# Nanobody substitutions against a Cryptosporidium PH domain-containing protein

Target, a PH domain-containing protein from Cryptosporidium: MEVQEWIRNMEAGVLAAIEMARINVLEGGGVDKELGAIEEYEKLYNKIEMLCTDQKEFHEYILGKFQGPGDSSEGFQEKIRLEKITQKLENTKEYLKECIKSEMQNVNYIETLIIMWKHS

Starting nanobody, numbered sequentially along the chain: QVQLVESGGGLVQAGGSLRLSCAASGFTFKNNAMRWYRQAPGKEREWVAAITGKFGITYYADSVKGRFTISRDNAKNTVYLQMNSLKPEDTAVYYCNVRSSSGYGPDYDYWGQGTQVTVSA

Co-folded model of the target and the binder:
């Protein structure tokens, strides 16, 4: 329950951040549209970094709860689910970094992230 | 409050060099792209160069590419414009700029007071 709710909130928060970045890239303008897209990817990267920190803290909190007597297979499954989210966040962060360093401006890279976070 | 203060302008002979500085405060400097613009008398303000905040990706107008270099020092909250091989047509007031990157959300667009660059023949 607590872990399941955390994961739902994390997934929703990531998707909301990705969708906002998508909108801003599609509607961005000004002197250099390429600069605007890269700035939005850097903003998204910073948000994902913050969520990685939040995820690490929550995972440590959950680990502390399961060190008492009577550890269960439910606690083990919750740890596995948290590890999957952690890996997904790290993969998202690395993907964004590669897009930025390659100076990729196409919104298709954001669509890849949407697919990743909607399909599991 | 956002503040941008340009410095380093002056009079220089053609072929010379100048380095402009823009000291920034009042926002998270490392997260924001920084831009240089210039305005010659009787002309519209034109974009010169930009640098992104996180990974430092740089962009240049064609008229200055190869001669000007934008850089930043996040520890000093300062962006620089190194101007080499200066020409009389580079004569202008140079402005530092930070602005919001999105079309939705809080709009901001802050400019410094400018610094005069004059290139004599």
């Amino acid at each position: 329950m607590e872990v399941q709710e955390w994961i739902r909130n994390m997934e929703a928060g990531v998707l909301a951040a990705i969708e906002m970045a998508r909108i801003n890239v599609l509607e961005g303008g000004g002197v250099d549209k390429e600069l605007g897209a890269i700035e939005e990817y850097e903003k998204l990267y910073n948000k994902i970094e913050m969520l990685c920190t939040d995820q690490k803290e929550f995972h440590e909190y959950i680990l502390g709860k399961f060190q008492g007597p009577g550890d269960s297979s439910e606690g083990f499954q919750e740890k596995i689910r948290l590890e999957k989210i952690t890996q997904k966040l790290e993969n998202t962060k690395e993907y964004l970094k590669e897009c930025i360093k390659s100076e990729m401006q196409n919104v298709n890279y954001i669509e890849t992230l949407i697919i990743m976070w909607k399909h599991s | 409050q956002v503040q941008l203060v340009e410095s380093g302008g002056g009079l220089v002979q053609a072929g010379g060099s100048l380095r402009l500085s823009c000291a920034a405060s009042g926002f998270t400097f490392k997260n924001n792209a920084m831009r240089w613009y210039r305005q010659a008398p009787g002309k519209e303000r034109e974009w010169v160069a930009a640098i992104t905040g996180k990974f430092g990706i740089t962009y240049y107008a064609d008229s200055v590419k190869g001669r000007f270099t934008i850089s930043r020092d996040n520890a000093k909250n300062t962006v620089y414009l190194q101007m080499n091989s200066l020409k009389p047509e580079d004569t202008a007031v140079y402005y530092c700029n930070v602005r919001s990157s999105s079309g939705y959300g809080p709009d901001y667009d802050y400019w410094g007071q400018g610094t005069q660059v004059t290139v004599s023949a």

None of these binders was made or tested, so all structures and binding effects are predictions.

## Phenylalanine 55 to glutamate

How does an acid fare in the binder's CDR2 loop?

Prediction: The variant ranks lower than the start, which remains the incumbent. Phe55 rests against the target's Glu42, Tyr45, Lys97, Ile100 and Lys101, whereas Glu55 yields no reliable pose. A charge beside Glu42 probably makes a poor replacement for nonpolar packing.

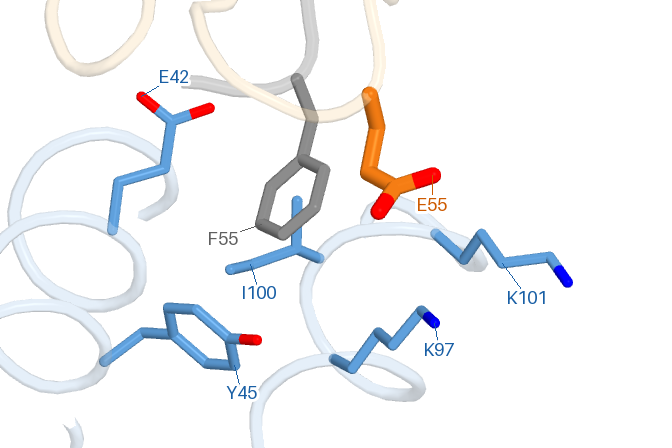
Phenylalanine 55 (gray) to glutamate (orange), with target Glu42, Tyr45, Lys97, Ile100 and Lys101 (blue). Only one of the repeated predictions is pictured each time, with dashes for its possible hydrogen bonds; a bond that most other predictions lack is treated as absent in the text.

## Threonine 52 to arginine

What does a positive charge do here?

Prediction: It is expected to hurt, so Thr52 stays. Threonine hydrogen-bonds to target Glu42, while the arginine variant cannot be placed with confidence. Arginine may be too long to fit, despite its complementary charge.

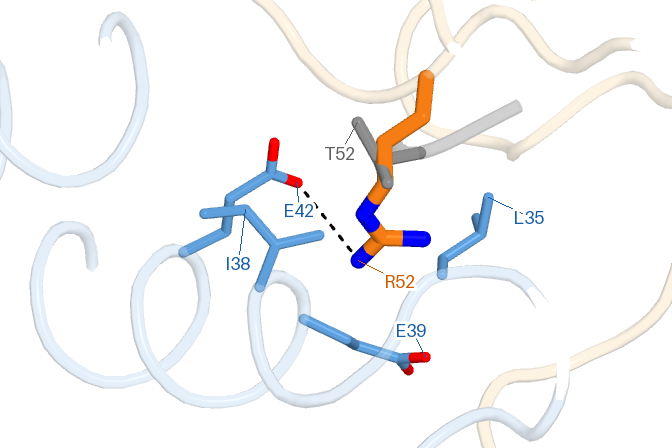
Threonine 52 to arginine, with target Leu35, Ile38, Glu39 and Glu42.

## Alanine 33 to methionine

Does a longer side chain suit CDR1?

Prediction: Methionine is predicted to improve binding and is kept. Ala33 touches only target Glu39; Met33 gives up a backbone hydrogen bond there but also reaches Leu35 and Ile38, plausibly burying more nonpolar surface.

The pose shifts too. Binder Trp47 meets target Leu35, and binder Tyr59 gains Ile38 and a hydrogen bond to the Ile100 backbone. Binder Lys54 loses its bond to Asn46, Phe55 its packing against Glu42, and Ile57 its contact with Glu103.

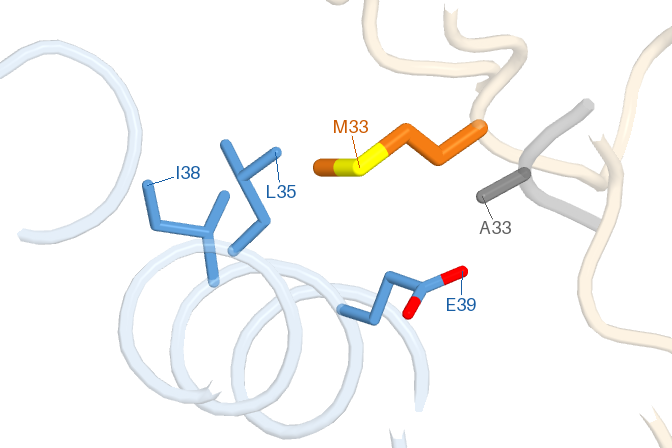
Alanine 33 to methionine, with target Leu35, Ile38 and Glu39.

## Phenylalanine 55 to leucine

Does the aromatic ring matter?

Prediction: The leucine variant ranks higher and becomes the incumbent. Leu55 keeps the backbone hydrogen bond to target Glu42 and the contacts with Tyr45 and Lys97, while binder Ile57 takes over Ile100. Although binder Lys54 and Tyr59 lose some packing, the smaller hydrophobe may fit more easily.

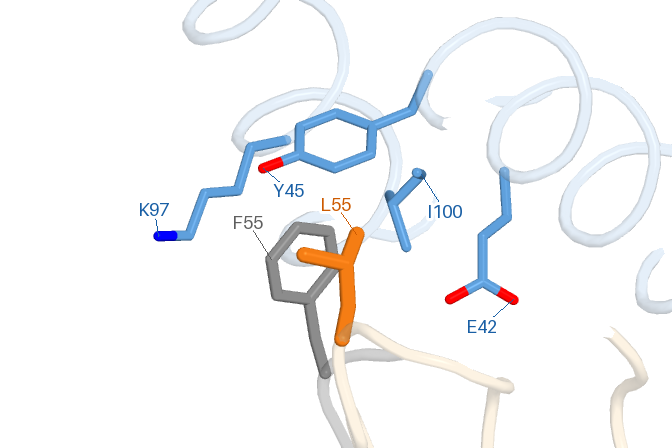
Phenylalanine 55 to leucine, with target Glu42, Tyr45, Lys97 and Ile100.

## Asparagine 31 to leucine, lysine 54 to threonine, isoleucine 57 to leucine

What is their combined effect?

Prediction: Predicted binding is essentially unchanged, and the incumbent stays. Thr54 trades a salt bridge with target Glu49 for packing against Glu42 and Tyr45 and a hydrogen bond to Asn46. Binder position 31 still only grazes the target, and Leu57 repeats isoleucine's contacts.

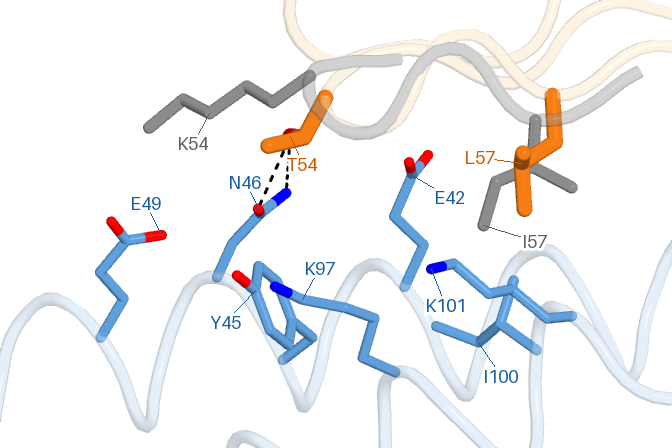
Lysine 54 to threonine and isoleucine 57 to leucine, with target Glu42, Tyr45, Asn46, Glu49 and Ile100.

## Methionine 33 to leucine, leucine 55 to valine, aspartate 109 to glycine

What follows from shortening three side chains?

Prediction: Predicted binding is greatly reduced, and the set is dropped. In the incumbent, Met33 covers target Leu35, Ile38 and Glu39, Leu55 meets Tyr45 and Lys97, and Asp109 touches Val31. The variant has no dependable pose, and no single substitution can be blamed.

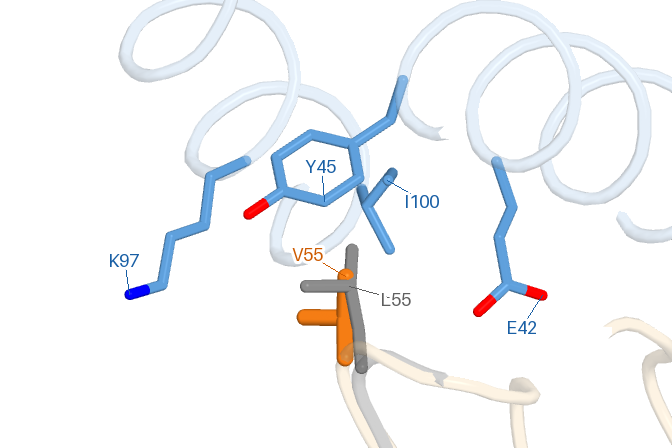
Leucine 55 to valine, with target Glu42, Tyr45, Lys97 and Ile100.

## Glycine 53 to glutamine

How does CDR2 respond to an added side chain?

Prediction: The variant ranks far lower, so glycine stays. Gly53 makes a backbone hydrogen bond with target Glu42; with glutamine, no convincing complex emerges. The loop may need glycine's small size or backbone freedom.

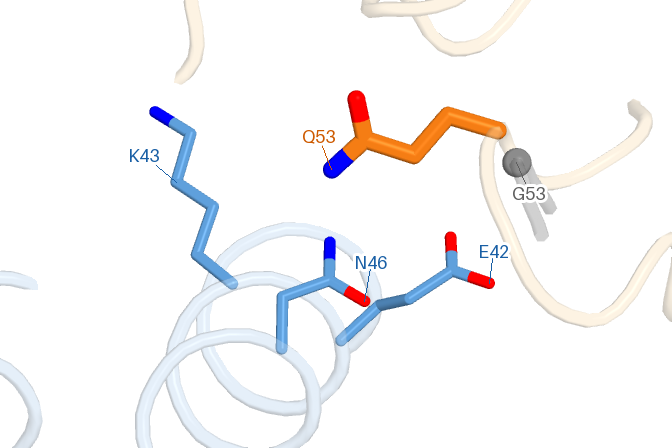
Glycine 53 to glutamine, with target Glu42, Lys43 and Asn46.

## Leucine 55 to isoleucine, arginine 99 to valine, aspartate 107 to arginine

What happens when branching and charge both change?

Prediction: The set is predicted to impair binding and is not kept. Ile55 packs against target Glu42 instead of Lys97, and Val99 still touches Gly30. Arg107 swaps a salt bridge with target Lys43 for one with Glu40, leaving a like charge nearby either way. Their separate effects are unknown.

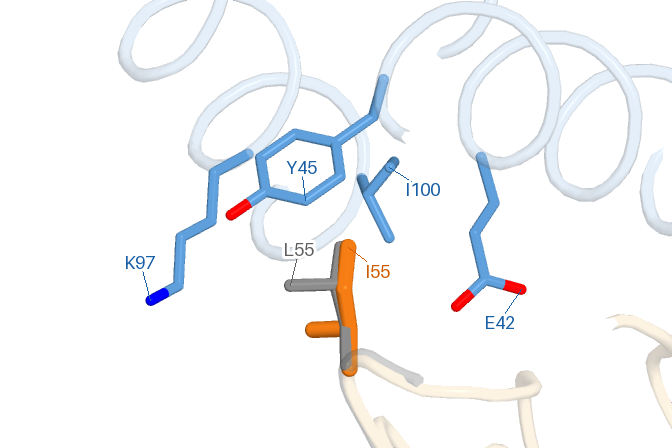
Leucine 55 to isoleucine, with target Glu42, Tyr45, Lys97 and Ile100.

## Threonine 28 to isoleucine, lysine 54 to threonine, isoleucine 57 to tyrosine

How does Thr54 fare in different company?

Prediction: Predicted binding is improved, and all three substitutions carry forward. Thr54 again exchanges target Glu49 for Glu42, Tyr45 and Asn46. Tyr57, like isoleucine, lies against target Ile100 and Lys101, while binder position 28 makes no lasting contact. The earlier Thr54 combination is neutral, which hints at a role for Tyr57 without isolating it.

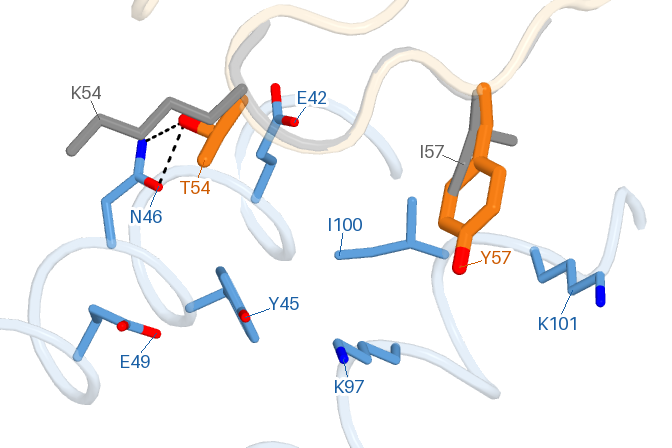
Lysine 54 to threonine and isoleucine 57 to tyrosine, with target Tyr45, Asn46, Glu49, Ile100 and Lys101.

## Tyrosine 57 to serine, glycine 103 to aspartate, proline 106 to glutamate

What comes of a smaller side chain and two added acids?

Prediction: Together they are expected to hurt, and the incumbent stands. Ser57 merely brushes target Ile100 and loses Lys101, and neither acid engages the target steadily. Binder Tyr59 regains Leu35, but Asp107 and Asp109 let go of target Lys43 and Val31. These losses plausibly outweigh the gain.

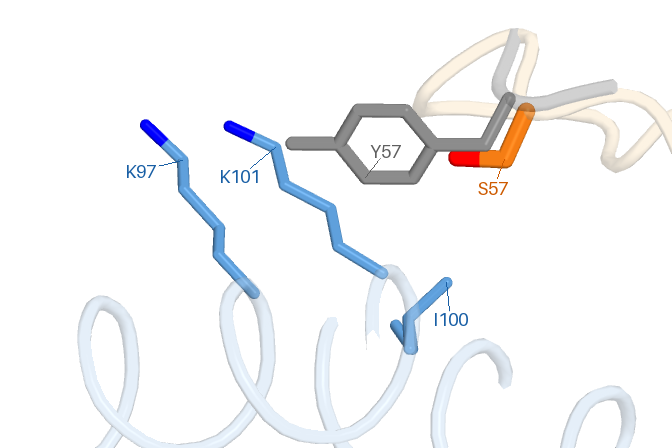
Tyrosine 57 to serine, with target Lys97, Ile100 and Lys101.

## Tyrosine 57 to tryptophan

How does a larger aromatic compare?

Prediction: Tryptophan is predicted to be harmful, so Tyr57 remains. Both lie against target Ile100 and Lys101, and the contacts do not explain the difference.

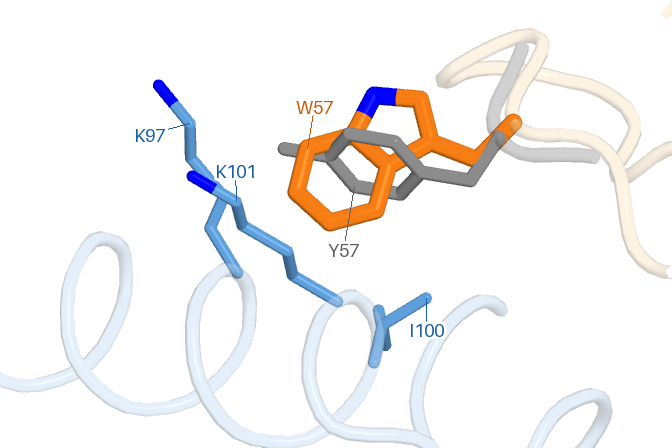
Tyrosine 57 to tryptophan, with target Lys97, Ile100 and Lys101.

## Aspartate 107 to asparagine

Does this CDR3 charge matter?

Prediction: Removing it is predicted to be harmless, though the incumbent stays. Asp107 pairs with target Lys43 but sits near Glu40, while Asn107 hardly reaches either. The lost attraction and lost repulsion may cancel.

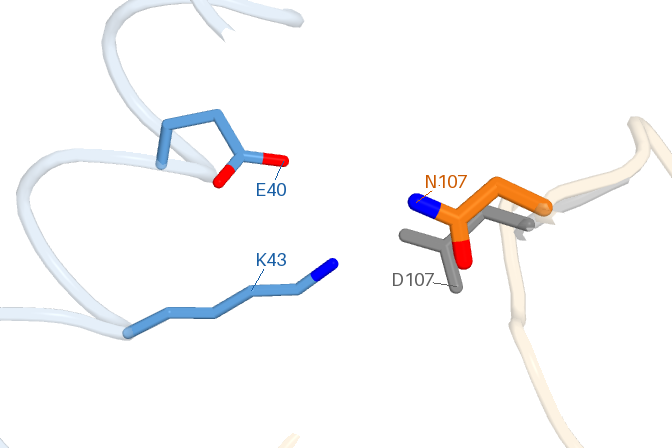
Aspartate 107 to asparagine, with target Glu40 and Lys43.

## Glycine 56 to alanine

What does a methyl group do here?

Prediction: The variant ranks about level and is not adopted. Either residue only skims target Glu42, so there is probably little to gain or disturb.

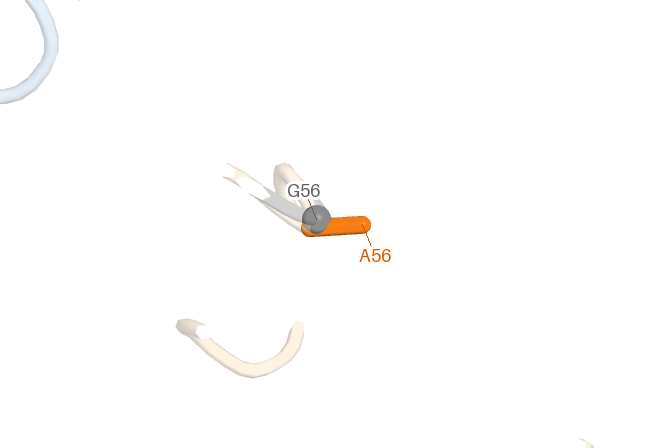
Glycine 56 to alanine, with no target residue close enough to draw.

## Glycine 53 to serine

How does a small polar side chain fare?

Prediction: Serine is predicted to impair binding, and Gly53 is retained. Ser53 keeps the backbone bond to target Glu42 and adds another hydrogen bond to it, while binder Thr52 gains packing there. These gains do not explain the result; as with glutamine, crowding or loop strain might.

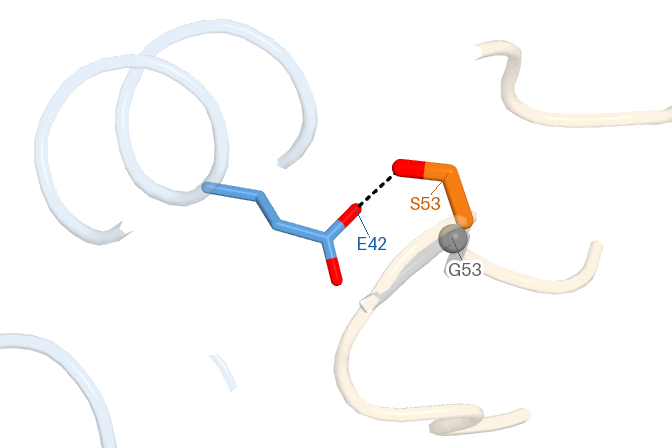
Glycine 53 to serine, with target Glu42.

## Threonine 54 to glutamine, tyrosine 59 to histidine, arginine 99 to tyrosine

What results from replacing three contact residues?

Prediction: The variant ranks lower and is set aside. Gln54 keeps only the backbone bond to target Glu42, His59 adds Lys101, and Tyr99 still touches Gly30. Binder Tyr37, Tyr57 and Lys65 gain target Asp32, Lys97 and Glu103 respectively, while binder Asp107 and Asp109 lose contacts. Giving up threonine's packing and its bond to Asn46 may contribute.

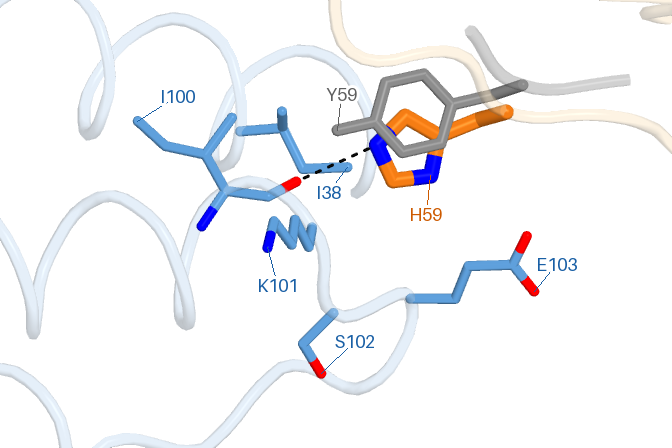
Tyrosine 59 to histidine, with target Ile38, Ile100, Lys101 and Glu103.

## Glycine 56 to serine

Does a hydroxyl make a difference?

Prediction: Predicted binding is about unchanged, so Gly56 stays. Serine, like glycine, makes only glancing contact with target Glu42.

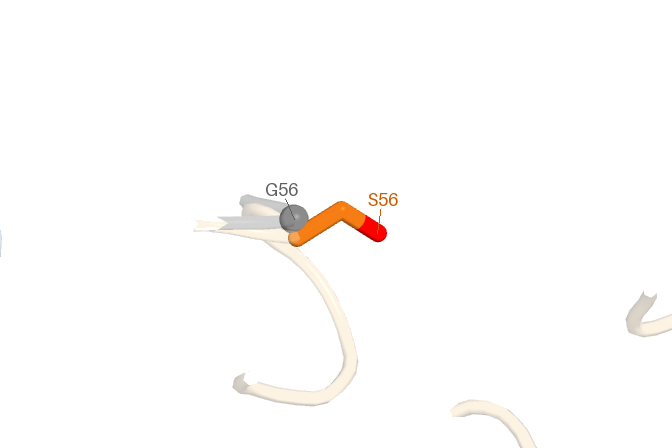
Glycine 56 to serine, with no target residue near enough to show.

## What the predictions favor

The best design combines Ile28, Met33, Thr54, Leu55 and Tyr57. It ranks far higher than the start, with a confidently predicted interface.

Final sequence: QVQLVESGGGLVQAGGSLRLSCAASGFIFKNNMMRWYRQAPGKEREWVAAITGTLGYTYYADSVKGRFTISRDNAKNTVYLQMNSLKPEDTAVYYCNVRSSSGYGPDYDYWGQGTQVTVSA

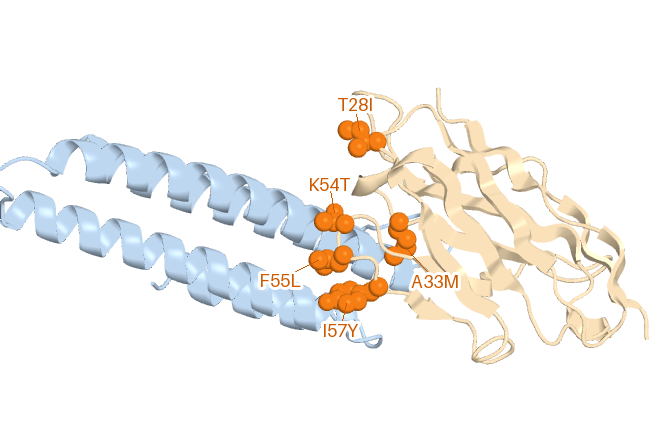
The final complex, with the target pale blue, the binder pale orange and substituted side chains as orange spheres.

The predictions favor nonpolar cover for target Leu35 and Ile38, led by methionine at binder position 33 alongside Trp47, Ala50 and Tyr59. Binder Arg35 forms a salt bridge with Glu39, and binder Tyr37, Asp109 and Trp111 gather around target Val31.

Binder positions 52 to 55 hydrogen-bond to target Glu42, mostly through the backbone. The preferred residues are threonine at 52, glycine at 53 and leucine at 55, which packs against target Tyr45 and Lys97. Thr54, bonding to Asn46, and Tyr57, covering Ile100 and Lys101, are favored as part of a combination.

In the binder, the predictions argue against arginine at 52, even a small side chain at 53, glutamate at 55 and tryptophan at 57. Alanine or serine at 56 and asparagine at 107 are tolerated without predicted gain.